**Biochemist:** The target is phosphohistidine phosphatase from Pseudomonadota.

Target sequence: MKRLTLLRHAKSSWGQPGLADHDRPLNQRGQHDAPLMARRLVTHDVRPSLIVTSSAKRARQTAKLLAREIGYPIEFMHTEKSLYLADPTTILEVIETQEDAFSDIIICCHNPGITDLANQLSGLAIDNVPTCGMVIITTDTDHWSEIASSARSFIGFDYPKKTQ

Starting binder sequence: MTEKERRDRELFEIIKRLTKRVEEDPSFLEELKRELRKLLAQTDDPSVAKSLQARFMEIWWKYTR

This is the structural model for those sequences.
Amino acid sequence: MKRLTLLRHAKSSWGQPGLADHDRPLNQRGQHDAPLMARRLVTHDVRPSLIVTSSAKRARQTAKLLAREIGYPIEFMHTEKSLYLADPTTILEVIETQEDAFSDIIICCHNPGITDLANQLSGLAIDNVPTCGMVIITTDTDHWSEIASSARSFIGFDYPKKTQ
Amino acid sequence: MTEKERRDRELFEIIKRLTKRVEEDPSFLEELKRELRKLLAQTDDPSVAKSLQARFMEIWWKYTR
């Protein structure tokens, strides 16, 4: 059994003049939401063997805050450049090429690709995964390359403003 | 068996031994993490590096919950 968590980066600041989109950092709300959602992730029994993040600063900061909060060693996070503003096909390709020894993976990247992929894999009709929102899916396959063609179970859709 | 295959196999045996050490005494978990970093530097095969990390993370969560 494998578990996948699709995580949208937390809320970012609007760029300072001259700051590239790729380099926009989290704002204060995003800095608050990432550890909050990390603690909610624990209540879903997510124990990542791998965290993969887009190269965007806002995604890397989200993943780092989350990793610190749940006790994941931050030196084992992977940055994947192709996840920057990736469409759902590209996000899926990154997932499908992961080592099968990783049984629990968090992917931190961007909308609309993450919302679109979450719907493709879960069969739901989520209008929008909010910033720092997460969709958790399990599959019975032993191979990440088979995730799209295997039986999958939707576990949860959670986000900062969701009533607990 | 190639020299690379033999070296990669040795890395997995080292992890296996260190894992048994942690199972006997969990206080060695941080030492295992430091040794894993050294082992990851000894392979240029991304698949081997990721497999080593995956084995380590299973142990990590067992003892750090």
């Amino acid at each position: 059994m494998k578990r996948l968590t699709l995580l949208r980066h937390a809320k970012s600041s609007w760029g300072q003049p001259g700051l590239a989109d790729h380099d926009r950092p989290l704002n204060q709300r995003g800095q608050h939401d990432a550890p909050l959602m990390a603690r909610r992730l624990v209540t879903h029994d997510v124990r990542p063997s791998l965290i993969v993040t887009s190269s965007a600063k806002r995604a890397r900061q989200t993943a780092k805050l989350l990793a610190r909060e749940i006790g994941y060693p931050i030196e084992f996070m992977h940055t994947e450049k192709s996840l920057y503003l990736a469409d759902p096909t590209t996000i899926l390709e990154v997932i499908e090429t992961q080592e099968d020894a990783f049984s629990d993976i968090i992917i931190c990247c961007h909308n609309p690709g993450i919302t679109d992929l979450a719907n493709q894999l879960s069969g739901l009709a989520i209008d929008n995964v909010p910033t720092c929102g997460m969709v958790i899916i399990t599959t019975d396959t032993d191979h990440w390359s088979e995730i799209a063609s295997s039986a999958r179970s939707f576990i949860g859709f959670d986000y900062p403003k969701k009533t607990q | 068996m190639t020299e690379k295959e033999r070296r990669d196999r040795e890395l997995f045996e080292i992890i296996k031994r260190l894992t048994k050490r942690v199972e006997e005494d969990p206080s060695f978990l941080e030492e295992l993490k430091r040794e894993l970093r050294k082992l990851l530097a000894q392979t240029d095969d991304p698949s081997v590096a990721k497999s080593l990390q995956a084995r380590f993370m299973e142990i990590w969560w067992k003892y750090t919950r």

**Structural biologist:** All the structures and binding outcomes here are computed predictions, not measurements.

**Biochemist:** What does K33R do, in the binder's second helix?

**Structural biologist:** Predicted binding is stronger, making this the current lead. Arginine keeps lysine's salt bridge to target Glu75 and its contact with Pro73. Packing against Glu75 and Phe76 goes, as does binder Arg37's salt bridge, so the contacts don't explain the gain.

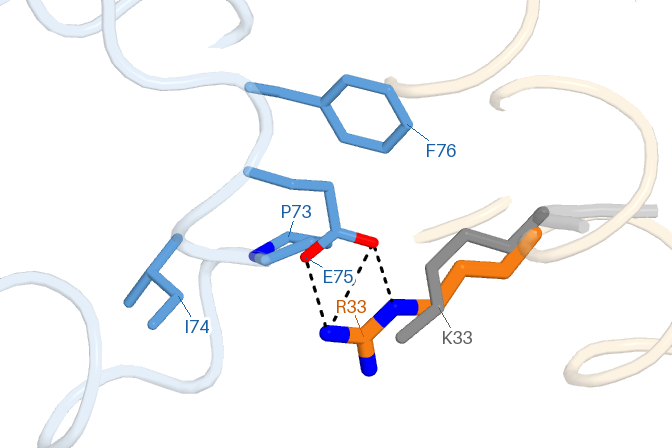
K33R, with the old side chain gray, the new one orange, and target Pro73, Glu75 and Phe76 blue. The close-ups each come from a single predicted structure, whose polar contacts are dashed; the discussion ignores those that don't recur across predictions.

**Biochemist:** And S51Q, in the third helix?

**Structural biologist:** It strengthens predicted binding and is kept. Serine hardly reaches target Glu99, whereas glutamine rests against it, so the extra length probably helps.

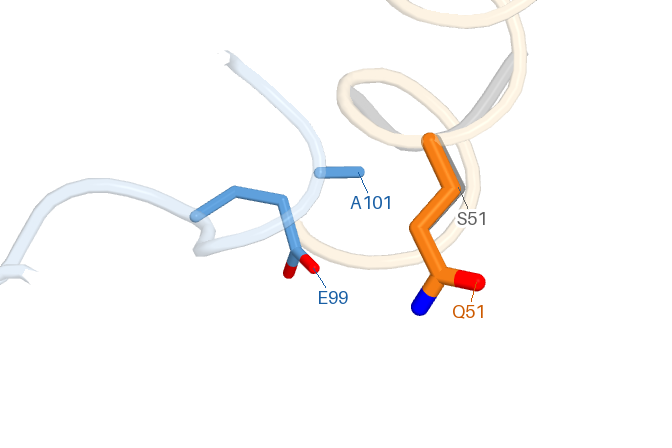
S51Q beside target Glu99 and Ala101.

**Biochemist:** What about K16A, in the first helix?

**Structural biologist:** Predicted binding is about the same, so Lys16 stays. Neither side chain makes lasting contact with the target.

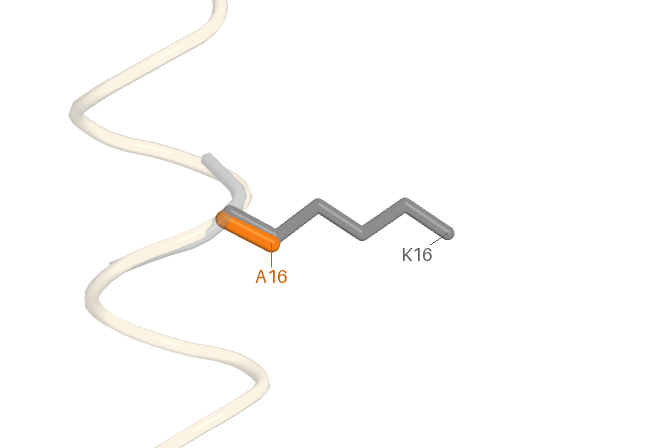
K16A, with no target residue close enough to show.

**Biochemist:** How do R33V, R37K and R65Y fare together?

**Structural biologist:** Predicted binding is much weaker. Valine loses the salt bridge to target Glu75, though binder Lys37 forms one. At the binder's tail, tyrosine leaves target Arg47 and hydrogen-bonds to the backbone of Ile70 instead of Val46. No single edit can be blamed.

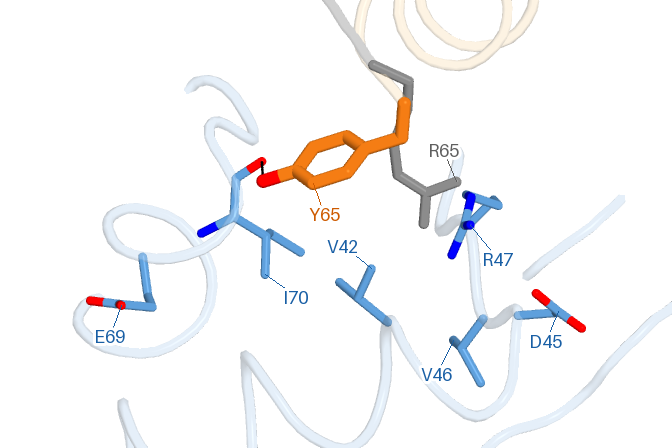
R65Y among target Val42, Val46, Arg47 and Ile70.

**Biochemist:** And L36Y, Q53M and F56S?

**Structural biologist:** This variant is far weaker in predicted binding. Binder positions 36 and 56 both lose their packing against target Phe76. Methionine keeps Gln53's nonpolar contacts but cannot replace its hydrogen bonds to target Tyr72, His78 and the backbones of Ser49 and Phe76. Any of these losses could matter.

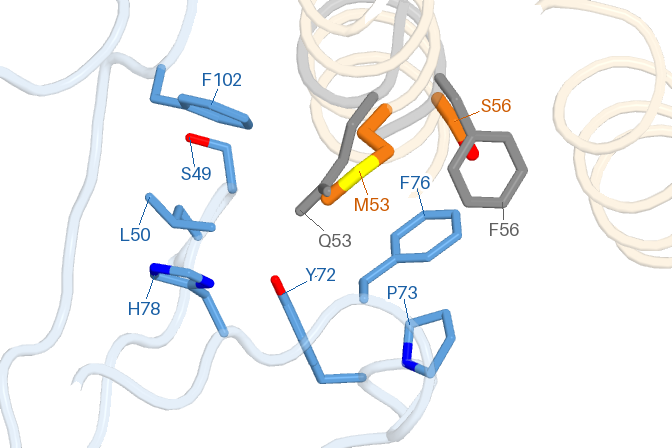
Q53M and F56S near target Ser49, Tyr72, Phe76 and His78.

**Biochemist:** What comes of L36G, R37N and Q53R?

**Structural biologist:** Much weaker predicted binding. All three original residues touch target Phe76, but this variant cannot be placed reliably on the target, so its new contacts are unknown.

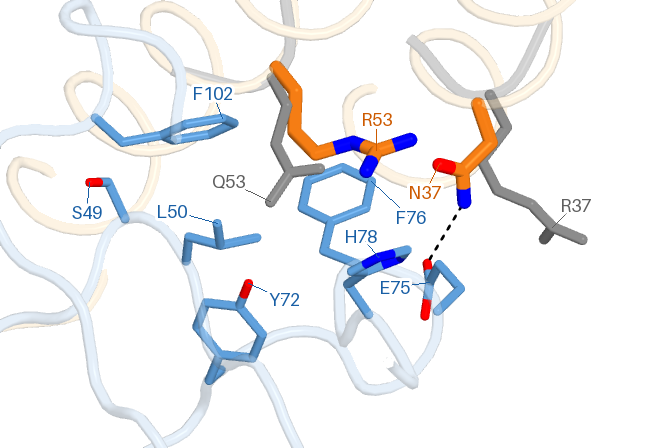
Q53R and R37N with target Tyr72, Glu75 and Phe76.

**Biochemist:** What does R33W do?

**Structural biologist:** It weakens predicted binding. Tryptophan lies against target Pro73, Glu75 and Phe76 but cannot form arginine's salt bridge, and binder Arg37 loses its packing. Bulk seems a poor substitute for charge here.

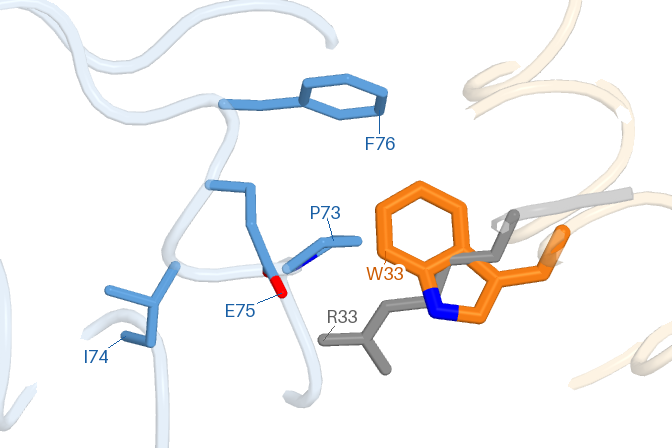
R33W beside target Pro73, Glu75 and Phe76.

**Biochemist:** And R37E, a turn along that helix?

**Structural biologist:** Predicted binding is weaker. Arginine leans on target Glu75 and Phe76, while glutamate gives up that packing and brings a negative charge near Glu75, which probably repels it.

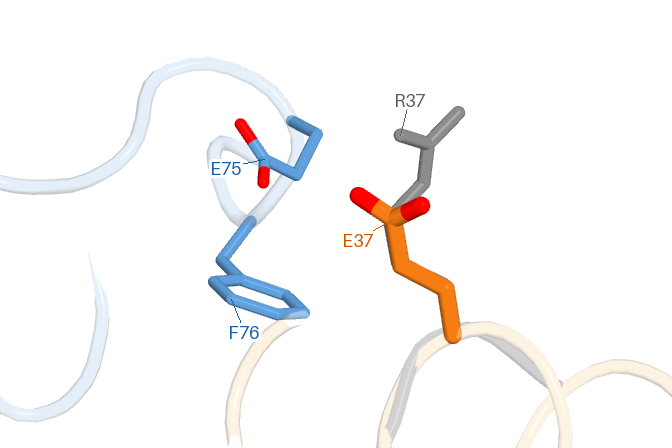
R37E near target Glu75 and Phe76.

**Biochemist:** How about K50R, in the third helix?

**Structural biologist:** Binding is predicted to be weaker. Arginine retains lysine's contacts with target Glu99 and Phe102 and loses the one with His78. The charge is unchanged, so the bulkier tip may fit less well.

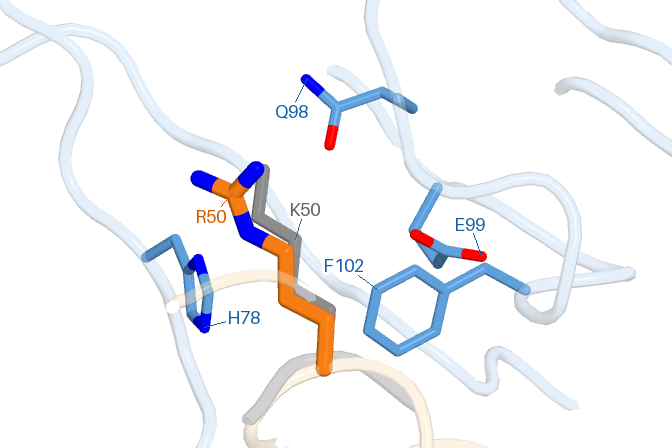
K50R with target His78, Glu99 and Phe102.

**Biochemist:** What happens with R33T?

**Structural biologist:** Predicted binding becomes much weaker. Threonine loses both the contact with target Pro73 and the salt bridge to Glu75, and binder Arg37's packing goes too. Since tryptophan still reaches the target and costs less, both length and positive charge appear to count.

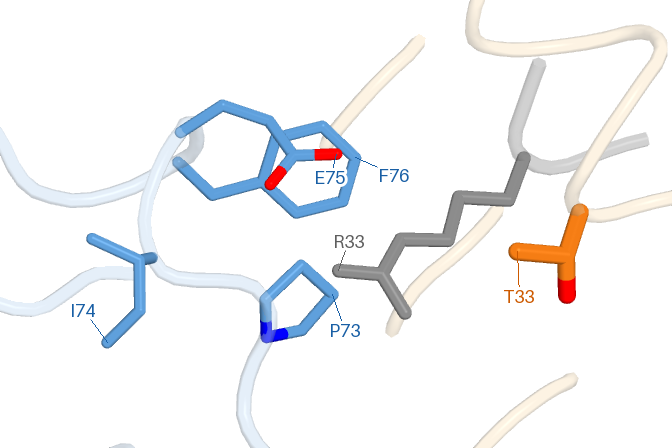
R33T near target Pro73 and Glu75.

**Biochemist:** And W60Y, toward the end of the third helix?

**Structural biologist:** The prediction is far weaker binding. Like tryptophan, tyrosine hydrogen-bonds to target Gly71's backbone and touches Pro73, so its own contacts don't explain this. Binder Arg37 and Leu40 lose their hold on target Phe76, perhaps because the smaller ring changes how the binder sits.

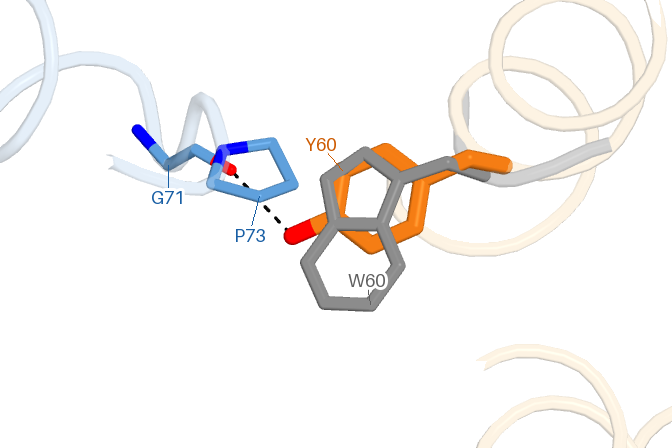
W60Y beside target Gly71 and Pro73.

**Biochemist:** What about L40Q, in the second helix?

**Structural biologist:** Predicted binding is stronger, and the edit joins K33R and S51Q in the current lead. Leucine sits against target Phe76, while glutamine only grazes it. No new contact accounts for the improvement.

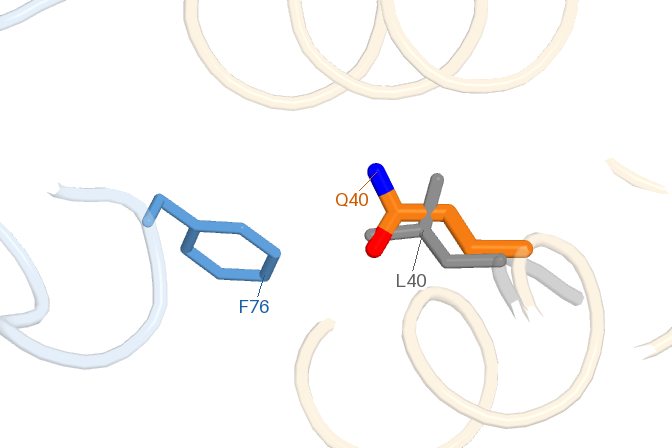
L40Q next to target Phe76.

**Biochemist:** How does the variant with F12L, L36A and K50A do?

**Structural biologist:** It has stronger predicted binding, so all three edits carry forward. Binder position 12 stays off the interface, Ala36 only brushes target Phe76, and Ala50 keeps target Glu99 and Phe102 but loses His78. Binder Arg37 gains a hydrogen bond to target Glu75's backbone, while binder Ser47 and Gln51 let go of target Glu99. Smaller side chains may let the helices settle differently, but no edit can be credited alone.

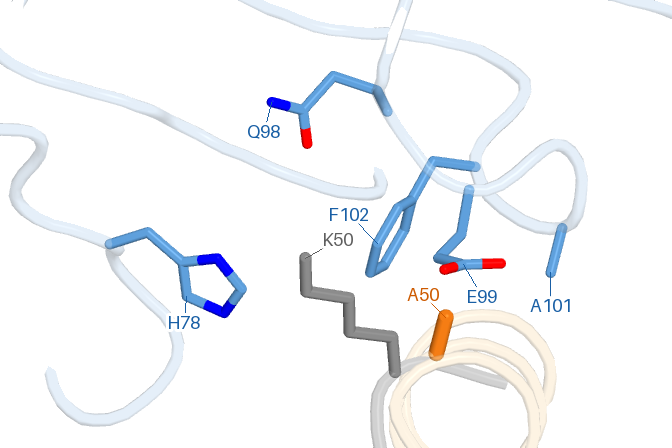
K50A with target His78, Glu99 and Phe102.

**Biochemist:** And Q40F, Q53M and M57E?

**Structural biologist:** Predicted binding is much weaker, and no dependable arrangement of the complex emerges. In the current lead, Gln53 supplies hydrogen bonds and Met57 nestles against target Ser49, Tyr72 and Pro73. Removing those bonds or burying a charge could be costly, though neither is separated from Q40F.

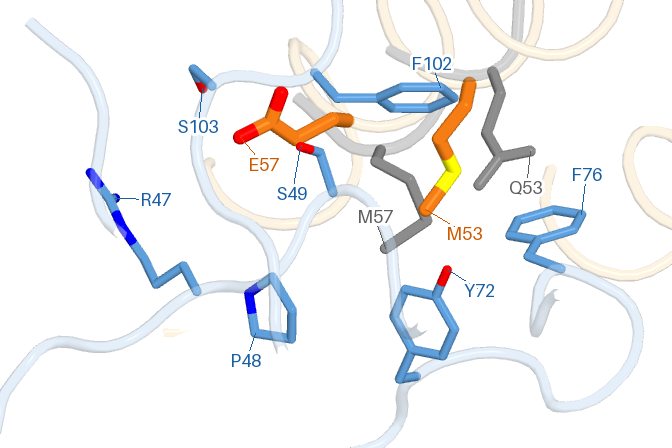
Q53M and M57E among target Ser49, Tyr72, Phe76 and Phe102.

**Biochemist:** What do A36L, A50I and W60F give?

**Structural biologist:** Far weaker predicted binding. Leucine regains target Phe76, and isoleucine keeps Glu99 and Phe102. Phenylalanine, however, has no side-chain donor for the hydrogen bond to target Gly71 and also loses Pro73. Given W60Y, losing tryptophan is a plausible cause, though not isolated here.

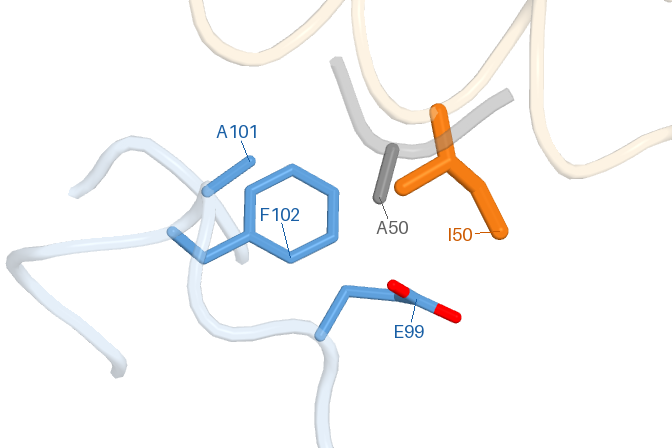
A50I beside target Glu99, Ala101 and Phe102.

**Biochemist:** How about A54E, in the third helix?

**Structural biologist:** Predicted binding is essentially unchanged, and alanine stays. Glutamate keeps the contact with target Ala101, adds packing against Phe102 and Ser103, and hydrogen-bonds to Ser49 and Ser103. The cost of stripping water from its charge may cancel those gains.

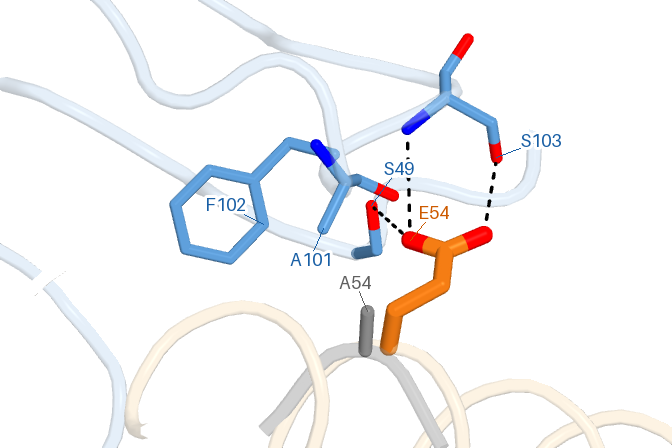
A54E with target Ser49, Ala101, Phe102 and Ser103.

**Biochemist:** And R37A, F56S and R65V?

**Structural biologist:** Together they weaken predicted binding. Each shorter side chain falls away from its target partners: alanine from Glu75 and Phe76, serine from Pro73 and Phe76, and valine from Val42, Val46 and Arg47. Binder Arg33 also loses its salt bridge, so the cause may be shared.

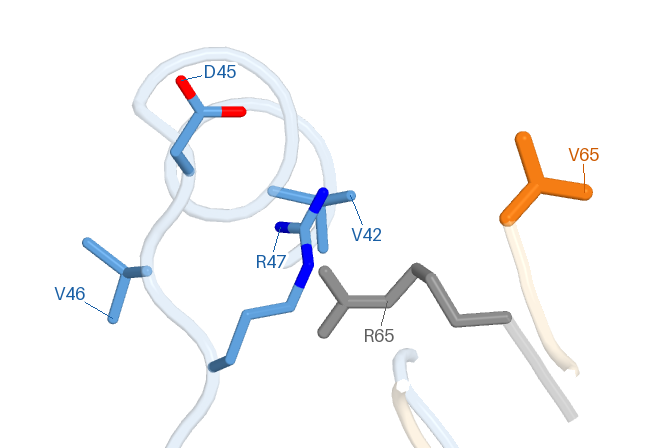
R65V near target Val42, Val46 and Arg47.

**Biochemist:** What does R37N do alone?

**Structural biologist:** It leaves predicted binding about level, so the current lead stands. Asparagine still touches target Glu75 and Phe76 but loses the backbone hydrogen bond. New contacts, from binder Ala36 to target Phe76 and binder Gln53 to target His78, may compensate. This hints that L36G or Q53R drove the earlier drop, although the surrounding sequence differs.

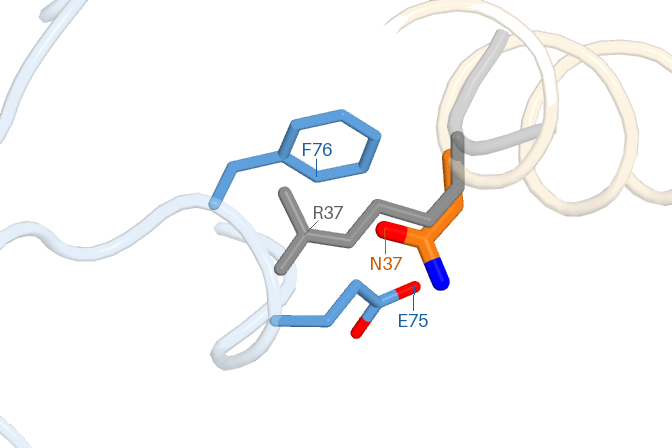
R37N beside target Glu75 and Phe76.

**Biochemist:** Which design is best overall?

**Structural biologist:** The one carrying F12L, K33R, L36A, L40Q, K50A and S51Q. Its predicted binding is much stronger than the starting design's, and its interface is modelled with confidence.

Final sequence: MTEKERRDRELLEIIKRLTKRVEEDPSFLEELRREARKLQAQTDDPSVAAQLQARFMEIWWKYTR

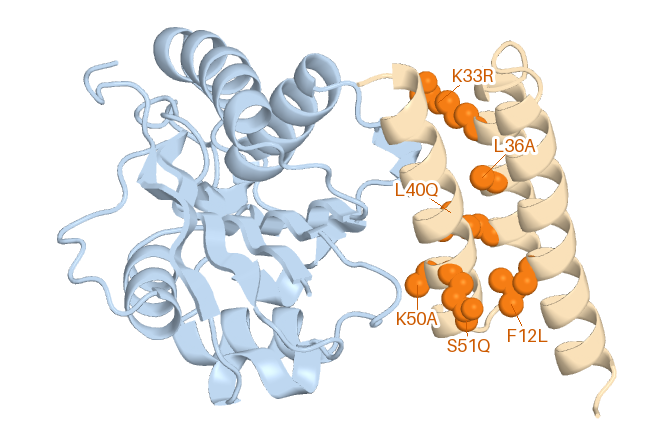
The final complex, with the target pale blue, the binder pale orange and side chains that differ from the start as orange spheres.

**Biochemist:** So what does this target want from a binder?

**Structural biologist:** The predictions favor two helices covering the target's stretch from Gly71 to Phe76. The clearest preferences are a long, positive side chain at binder position 33, with arginine the best tried, to pair with target Glu75, and tryptophan at 60, against target Gly71 and Pro73. Position 37 accepts arginine or asparagine.

Binder Gln53 offers an amide for hydrogen bonds to the target backbone, Phe56 and Met57 give nonpolar packing around target Pro73, and Arg65 reaches target Val42, Val46 and Arg47. These change only in combinations, so their individual importance is less certain. Binder Trp61 fits among target Arg47, Pro48, Ile70 and Tyr72 but is never varied.

The predictions also favor glutamine over leucine at binder position 40 and allow alanine at 36 and 50. They argue against short or uncharged residues at 33, a negative charge at 37, arginine at 50 and smaller rings at 60. Extra contacts alone do not ensure stronger predicted binding.